# Changing a minibinder against a cyanobacterial Rho-binding antiterminator

The target was a Rho-binding antiterminator from Cyanobacteriota, possibly a single domain of the full protein. Its binding site centred on a helix with both acidic and nonpolar side chains, bordered by loops and strands.

Target sequence: MDKYILVDCGFHDELEALATLRQSCRIVYRNAAGESVEIEGLIVDVYAANQADFLRMNNGIEIRLDKLVSVNDKQISFCTD

Starting binder, a 68-residue minibinder: QNRRRIMRIVRKQIRKKLDSFSGKDFRDNIYEIVYEVFKEQGLDTSKETVDRFTDRIYYILQKVRNQQ

In silico complex, binder last:
């Protein structure tokens, strides 16, 4: 069972700001196979579901926030970091 | 609780209207949006109250705009 780890509030706020400003961003995340995947695009929504937080990209990809590695070269941080 | 809901509404309005921001200063465009949202929600639209909320969201947006 893959438990969700809460992302740092500041990091979360920056994702919300990128979505608000419609700024293209480069995202690295880990897919279901554990591989690092790099994409570039717009975050169109940041939302909560099933006791986790997600983002949706303009190409339809949805990423659980704790699977992020970096956004614009800023590495993910967690509330316990 | 109302602050989180209001913030989400304001963010959506900013995102929606970003391309139509006038020649006014970026903060002034945000102020107008915050004012209109507060008015629609029946909240206090005094300059002091709207300025305070505007500055909070303006700070976050400017931080991201100025990174790198």
């Amino acid at each position: 069972m893959d438990k969700y780890i809460l992302v740092d509030c500041g990091f979360h706020d920056e994702l919300e700001a990128l979505a608000t400003l419609r700024q293209s961003c480069r995202i690295v995340y880990r897919n279901a196979a554990g591989e690092s995947v790099e994409i570039e695009g717009l975050i169109v929504d940041v939302y909560a579901a099933n006791q986790a937080d997600f983002l949706r990209m303009n190409n339809g990809i949805e990423i659980r926030l704790d699977k992020l590695v970096s956004v614009n070269d800023k590495q993910i941080s967690f509330c316990t970091d | 609780q109302n602050r989180r809901r209001i913030m989400r509404i304001v963010r959506k309005q900013i995102r929606k209207k970003l391309d139509s921001f006038s020649g006014k200063d970026f903060r002034d465009n945000i102020y107008e949006i915050v004012y209109e949202v507060f008015k629609e929600q029946g909240l206090d639209t005094s300059k002091e109250t709207v300025d305070r909320f505007t500055d909070r969201i303006y700070y976050i947006l400017q931080k991201v705009r100025n990174q790198q």

The binder met this site with its first and third helices. All structures and outcomes described here were computed, not measured. Each mutant was built on the current lead, the best design up to that point, and compared with it.

## 1. K63F + V64L

In binder helix 3, K63 formed a salt bridge with target E14, and V64 nestled against target E14, A17, L18 and L21. Together, the changes were predicted to destabilize the complex greatly.

F63 found no lasting partner. L64 lost target E14, kept the nonpolar contacts and made a backbone hydrogen bond to target Q23. Other contacts shifted too, so neither change could be blamed alone.

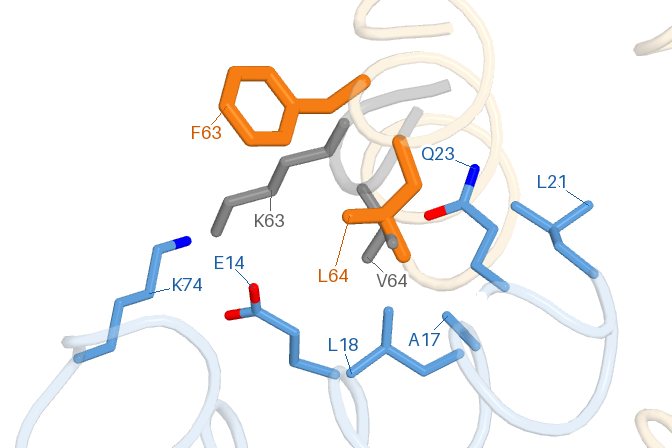
K63F + V64L beside target E14, A17, L18, L21 and Q23, with old side chains gray, new ones orange and target residues blue. Each close-up shows one of several predicted models, with close polar atoms joined by dashes; the description keeps to bonds found in a majority of the models.

## 2. V64H

Binder V64, on its largely nonpolar patch, was now replaced alone. The modelled interaction got weaker.

H64 touched target E14 and A17 but lost target L18 and L21. A flat, polar ring probably fitted these leucines less well than valine had.

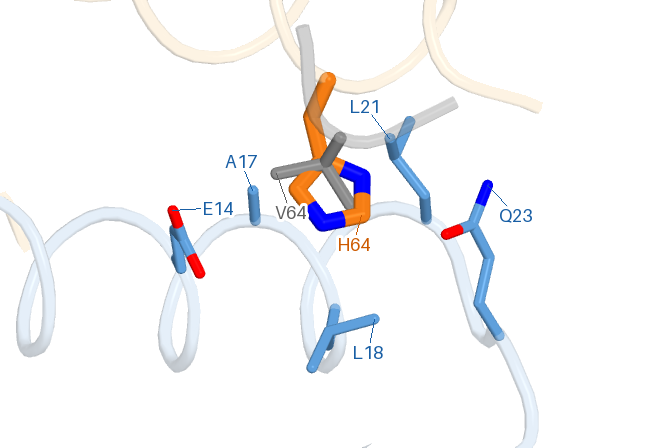
V64H with target E14, A17, L18, L21 and Q23.

## 3. R15V

R15, in binder helix 1, lay against target T20 and R22 and hydrogen-bonded to the backbone of target A19. Its own backbone also bonded to target R22. Valine was predicted to be deleterious.

V15 retained the T20 contact and the backbone bond to R22, but lost the A19 bond and the packing against R22. It likely lacked the necessary reach and polar tip.

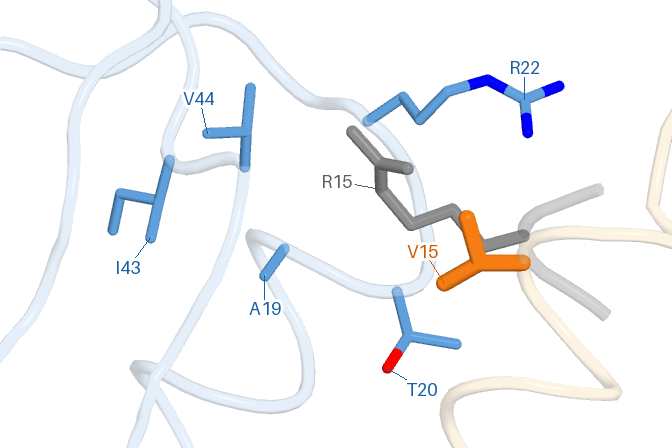
R15V with target A19, T20, R22, I43 and V44.

## 4. R15L

Leucine was next to replace the arginine that spanned target A19, T20 and R22. The modelled interaction became much weaker.

L15 still touched T20 and R22 but hydrogen-bonded to neither A19 nor R22. Nonpolar contact apparently could not replace arginine's polar bonds.

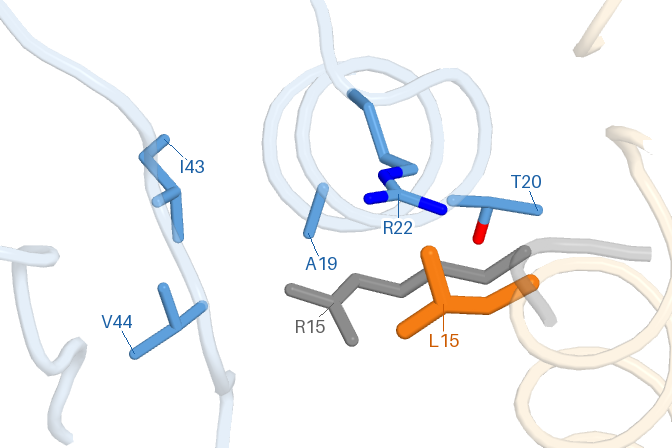
R15L with target A19, T20, R22, I43 and V44.

## 5. V64Y

Tyrosine took valine's place against target E14, A17, L18 and L21. The change was predicted to be strongly deleterious.

Y64 gained hydrogen bonds to target E14 and, through its backbone, Q23. Like histidine, however, it lost both target leucines, suggesting that close nonpolar packing mattered more here than added polar bonds.

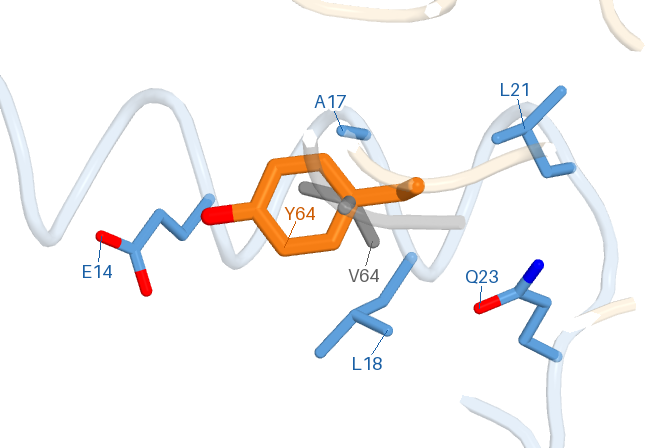
V64Y with target E14, A17, L18, L21 and Q23.

## 6. D19Y

D19, in binder helix 1, formed a salt bridge with target R22. Its replacement was predicted to be neutral, and the lead was kept.

Y19 leaned against R22 instead. Either the ring compensated, or the salt bridge had contributed little.

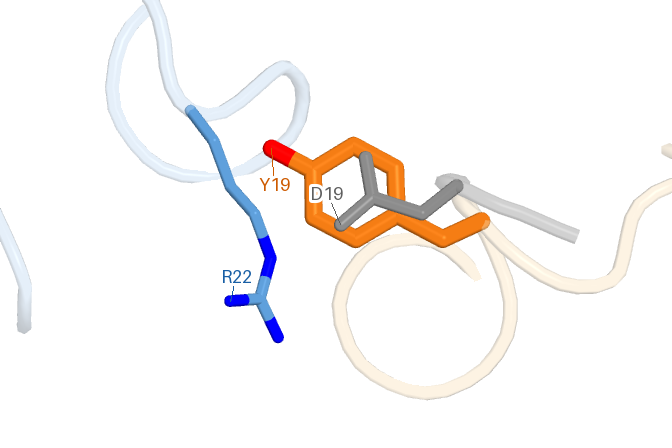
D19Y with target R22.

## 7. R65F

Binder R65, near the end of helix 3, rested against target L21. Phenylalanine was predicted to destabilize the complex.

F65 only grazed L21. A rigid ring may have been unable to follow the surface as arginine's flexible chain had.

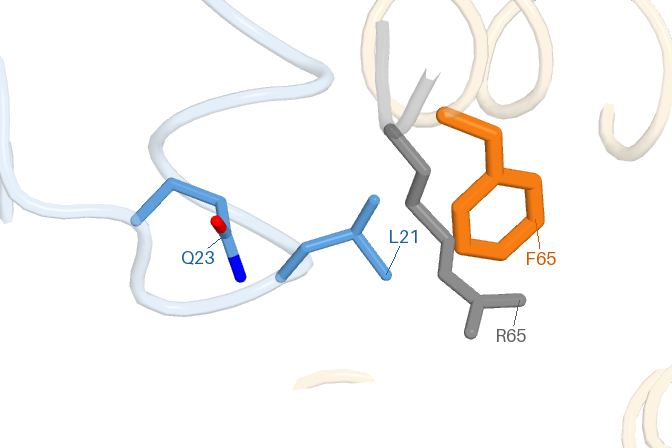
R65F with target L21 and Q23.

## 8. R11E

R11, in binder helix 1, lay along target E16 and formed a salt bridge with it. Reversing the charge left the modelled interaction about the same.

E11 sat near the like-charged E16 with no evident penalty, implying that this salt bridge was dispensable.

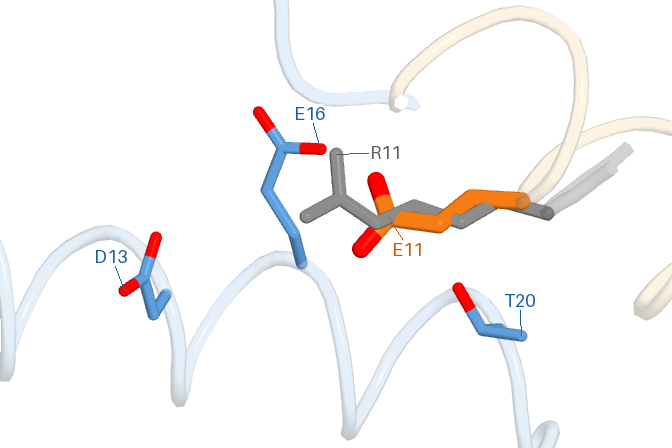
R11E with target D13, E16 and T20.

## 9. I14N

I14, in binder helix 1, pressed against target T20. With asparagine, the modelled interaction weakened.

N14 scarcely reached T20, and new salt bridges from binder R3 and R4 did not compensate. Threonine's methyl group probably favored a nonpolar neighbour.

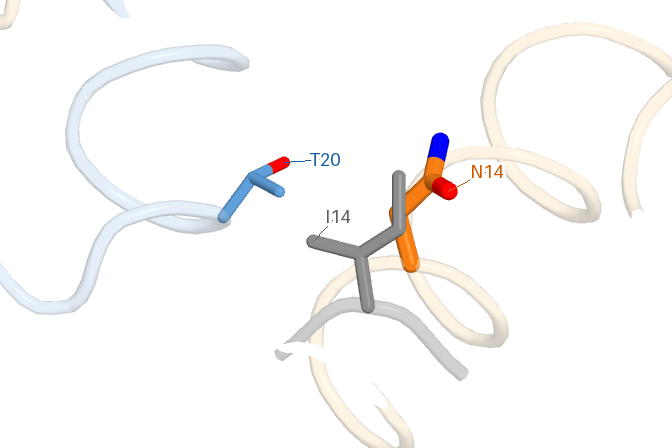
I14N with target T20.

## 10. L18Y + L61Y

Binder L18, in helix 1, touched target L21, while binder L61, in helix 3, covered target A17, T20 and L21. The pair was predicted to be deleterious.

The tyrosines kept those contacts, and Y18 added T20. However, binder I14 lost T20, R15 lost its bond to target A19, and R11 lost its salt bridge. The added bulk may have displaced helix 1, though neither ring was tested alone.

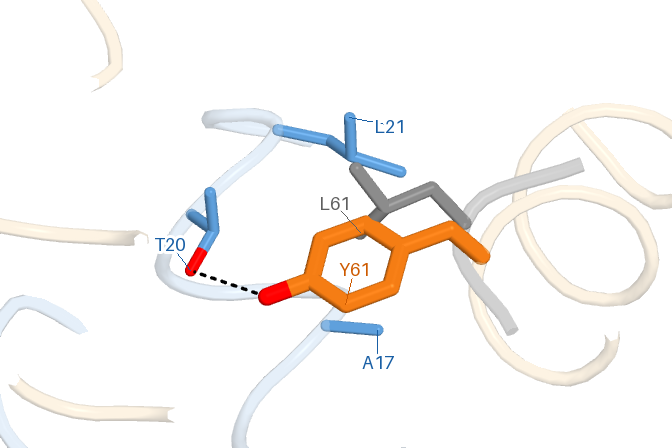
L61Y with target A17, T20 and L21.

## 11. F26L + R65N

F26, in binder helix 2, only brushed target L21, whereas binder R65 rested against it. This mutant was predicted to destabilize the complex.

L26 made no persistent target contact. N65 kept L21 and added a hydrogen bond to target Q23, so the contacts offered no clear explanation.

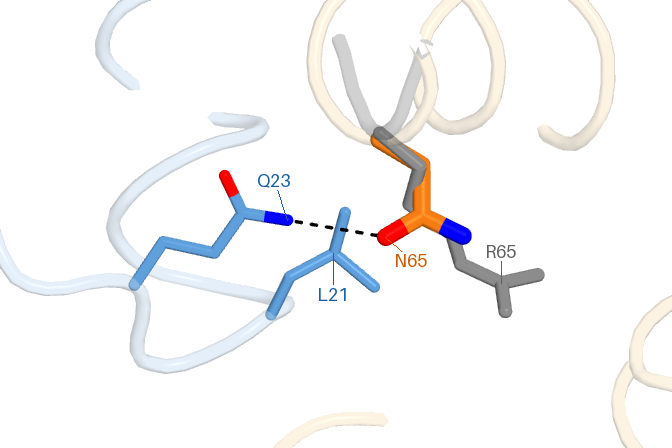
R65N with target L21 and Q23.

## 12. R15D + L18I

Binder R15 engaged target A19, T20 and R22, and binder L18 touched target L21. The combination was predicted to be severely deleterious.

The binder could not be placed reliably, leaving no contacts to interpret. Earlier results made the loss of R15 a plausible cause, but L18I may have contributed.

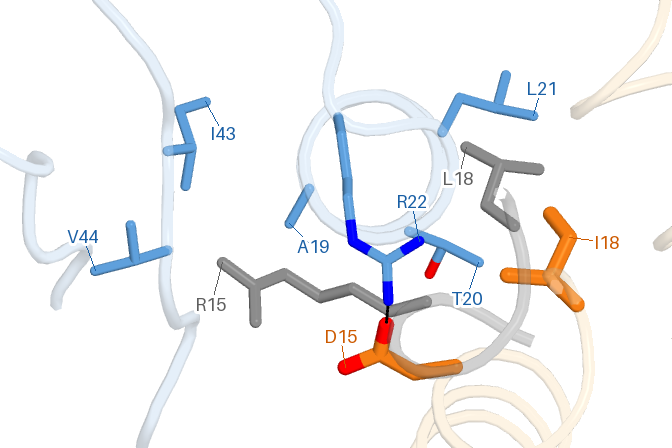
R15D + L18I with target A19, T20, L21, R22, I43 and V44.

## 13. K63L

This change removed the lysine that paired with target E14. It was predicted to be neutral and was not carried forward.

L63 had no steady contact with the target. The salt bridge thus seemed expendable, and its loss alone was unlikely to explain mutant 1.

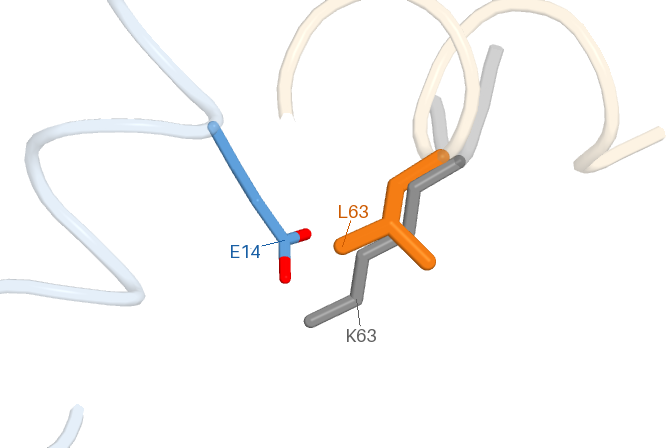
K63L with target E14.

## 14. L18V + K63L

Binder L18, against target L21, was shortened, and the K63 salt bridge to target E14 was again removed. The modelled interaction hardly changed, so the starting design remained the lead.

V18 still reached L21, while L63 again lacked a partner. A smaller nonpolar side chain apparently sufficed in this setting.

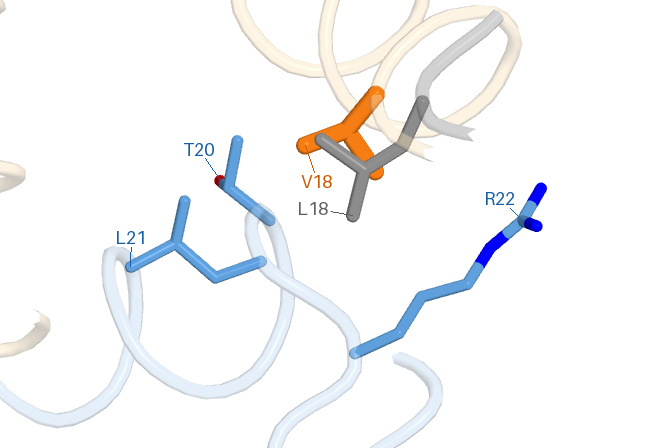
L18V with target T20, L21 and R22.

## 15. I60V + V64I

In binder helix 3, I60 skimmed target D13 and A17, and V64 contacted target E14, A17, L18 and L21. The pair was predicted to stabilize the complex and became the current lead.

V60 settled against D13, I64 preserved all of valine's contacts, and binder R15 gained a hydrogen bond to the backbone of target V44. Isoleucine branches near the backbone like valine and may have filled the patch more fully, but the credit belonged to the pair.

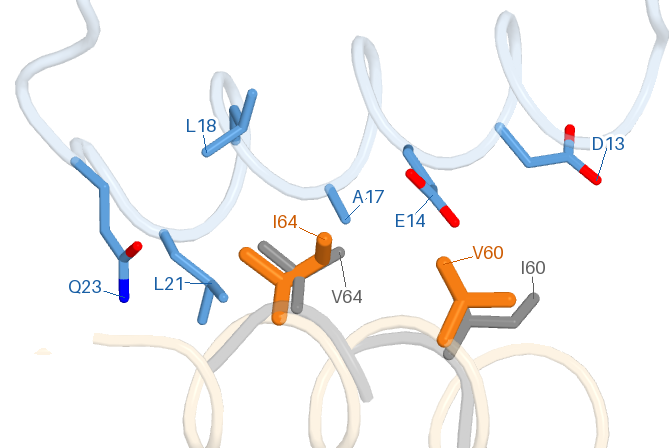
I60V + V64I with target D13, E14, A17, L18, L21 and Q23.

## 16. R11I + L18V

In the new lead, binder R11 packed and paired with target E16, and binder L18 touched target L21 and R22. These changes were predicted to destabilize the complex severely.

I11 still touched E16, but V18 lost L21 and only skimmed T20 and R22. Binder I14 also left T20, and R15 left R22. Since L18V had been tolerated earlier, the fault may have lain with I11, the combination or the altered lead.

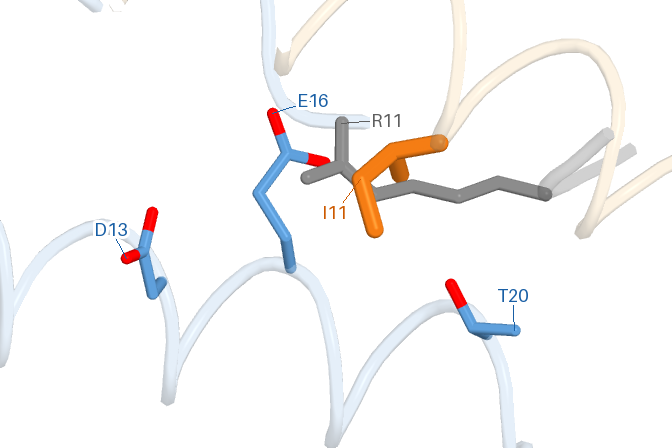
R11I with target D13, E16 and T20.

## 17. R15E

Binder R15 now lay against target T20, R22 and V44, with its side chain hydrogen-bonded to the V44 backbone. Glutamate made the modelled interaction weaker.

E15 kept T20 and R22 but lost V44, and new polar contacts elsewhere did not compensate. Unlike arginine, glutamate cannot donate a side-chain hydrogen bond to a backbone carbonyl, which probably mattered here.

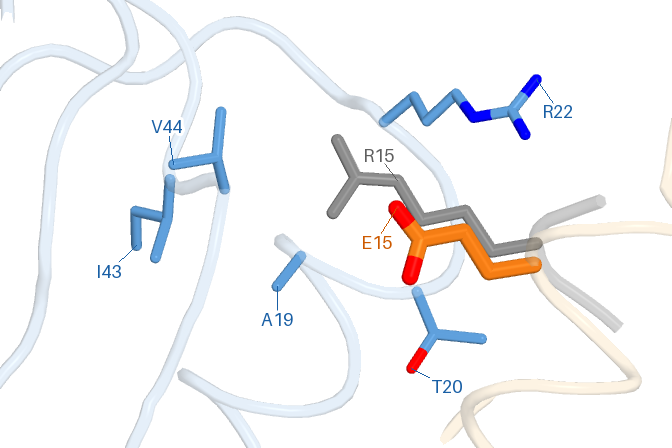
R15E with target A19, T20, R22, I43 and V44.

## 18. R11F

Phenylalanine replaced the arginine that lay along target E16 and paired with its charge. The change was predicted to be beneficial and joined I60V + V64I in the current lead.

F11 covered E16 and also reached target A17. Binder R3 gained a salt bridge to target D13, and R4 engaged target L6 and H12, although R15 lost contacts with target R22 and R8 its bridge to target D45. Broader packing by the ring likely outweighed the loss of R11's dispensable salt bridge.

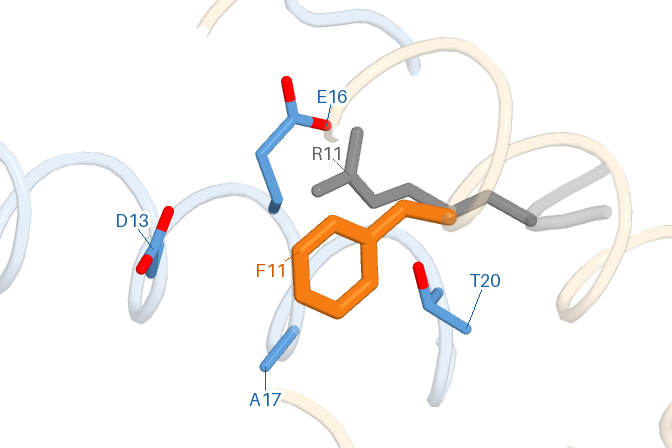
R11F with target D13, E16, A17 and T20.

## 19. R65K

Lysine replaced the binder arginine resting against target L21. The predicted effect was neutral, and the lead stood.

K65 kept that contact, probably because it offered a similar long, flexible chain. Binder R8 lost salt bridges to target E16 and D53 without apparent cost.

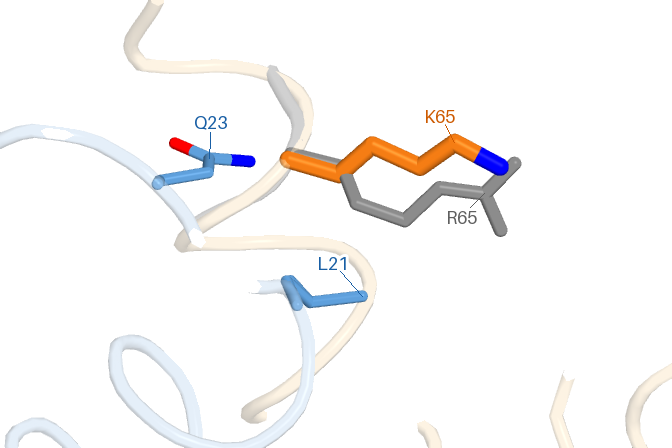
R65K with target L21 and Q23.

## The final design

The best design carried R11F + I60V + V64I. Its modelled interaction was much stronger than that of the start, and its interface was predicted with confidence.

Final sequence: QNRRRIMRIVFKQIRKKLDSFSGKDFRDNIYEIVYEVFKEQGLDTSKETVDRFTDRIYYVLQKIRNQQ

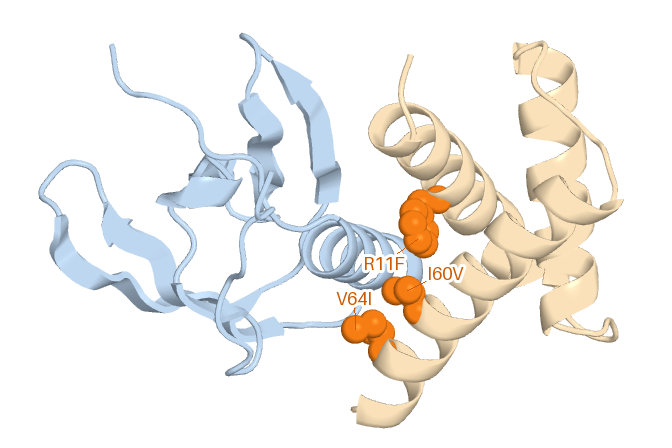
The whole final complex, with the target pale blue, the binder pale orange and side chains that differ from the start as orange spheres.

## What this target wants from a binder

The predictions favored close nonpolar packing over target A17, L18, T20 and L21, supplied by binder I14, L18, L61 and I64. Position 64 did best with a branched aliphatic residue, specifically isoleucine alongside V60. Position 11 benefited from phenylalanine over target E16 and A17, and position 65 suited a long, flexible arginine or lysine.

The clearest polar preference was arginine at binder position 15, able to hydrogen-bond to the target backbone at A19 or V44. Basic residues along helix 1 also met the target's acidic surface, but the original salt bridges from binder positions 11, 19 and 63 each appeared dispensable.

The predictions argued against replacing R15, putting rings at 64 or 65, placing asparagine at 14, or introducing tyrosines at 18 and 61 together. New hydrogen bonds and salt bridges generally did not make up for lost packing at the centre of the site.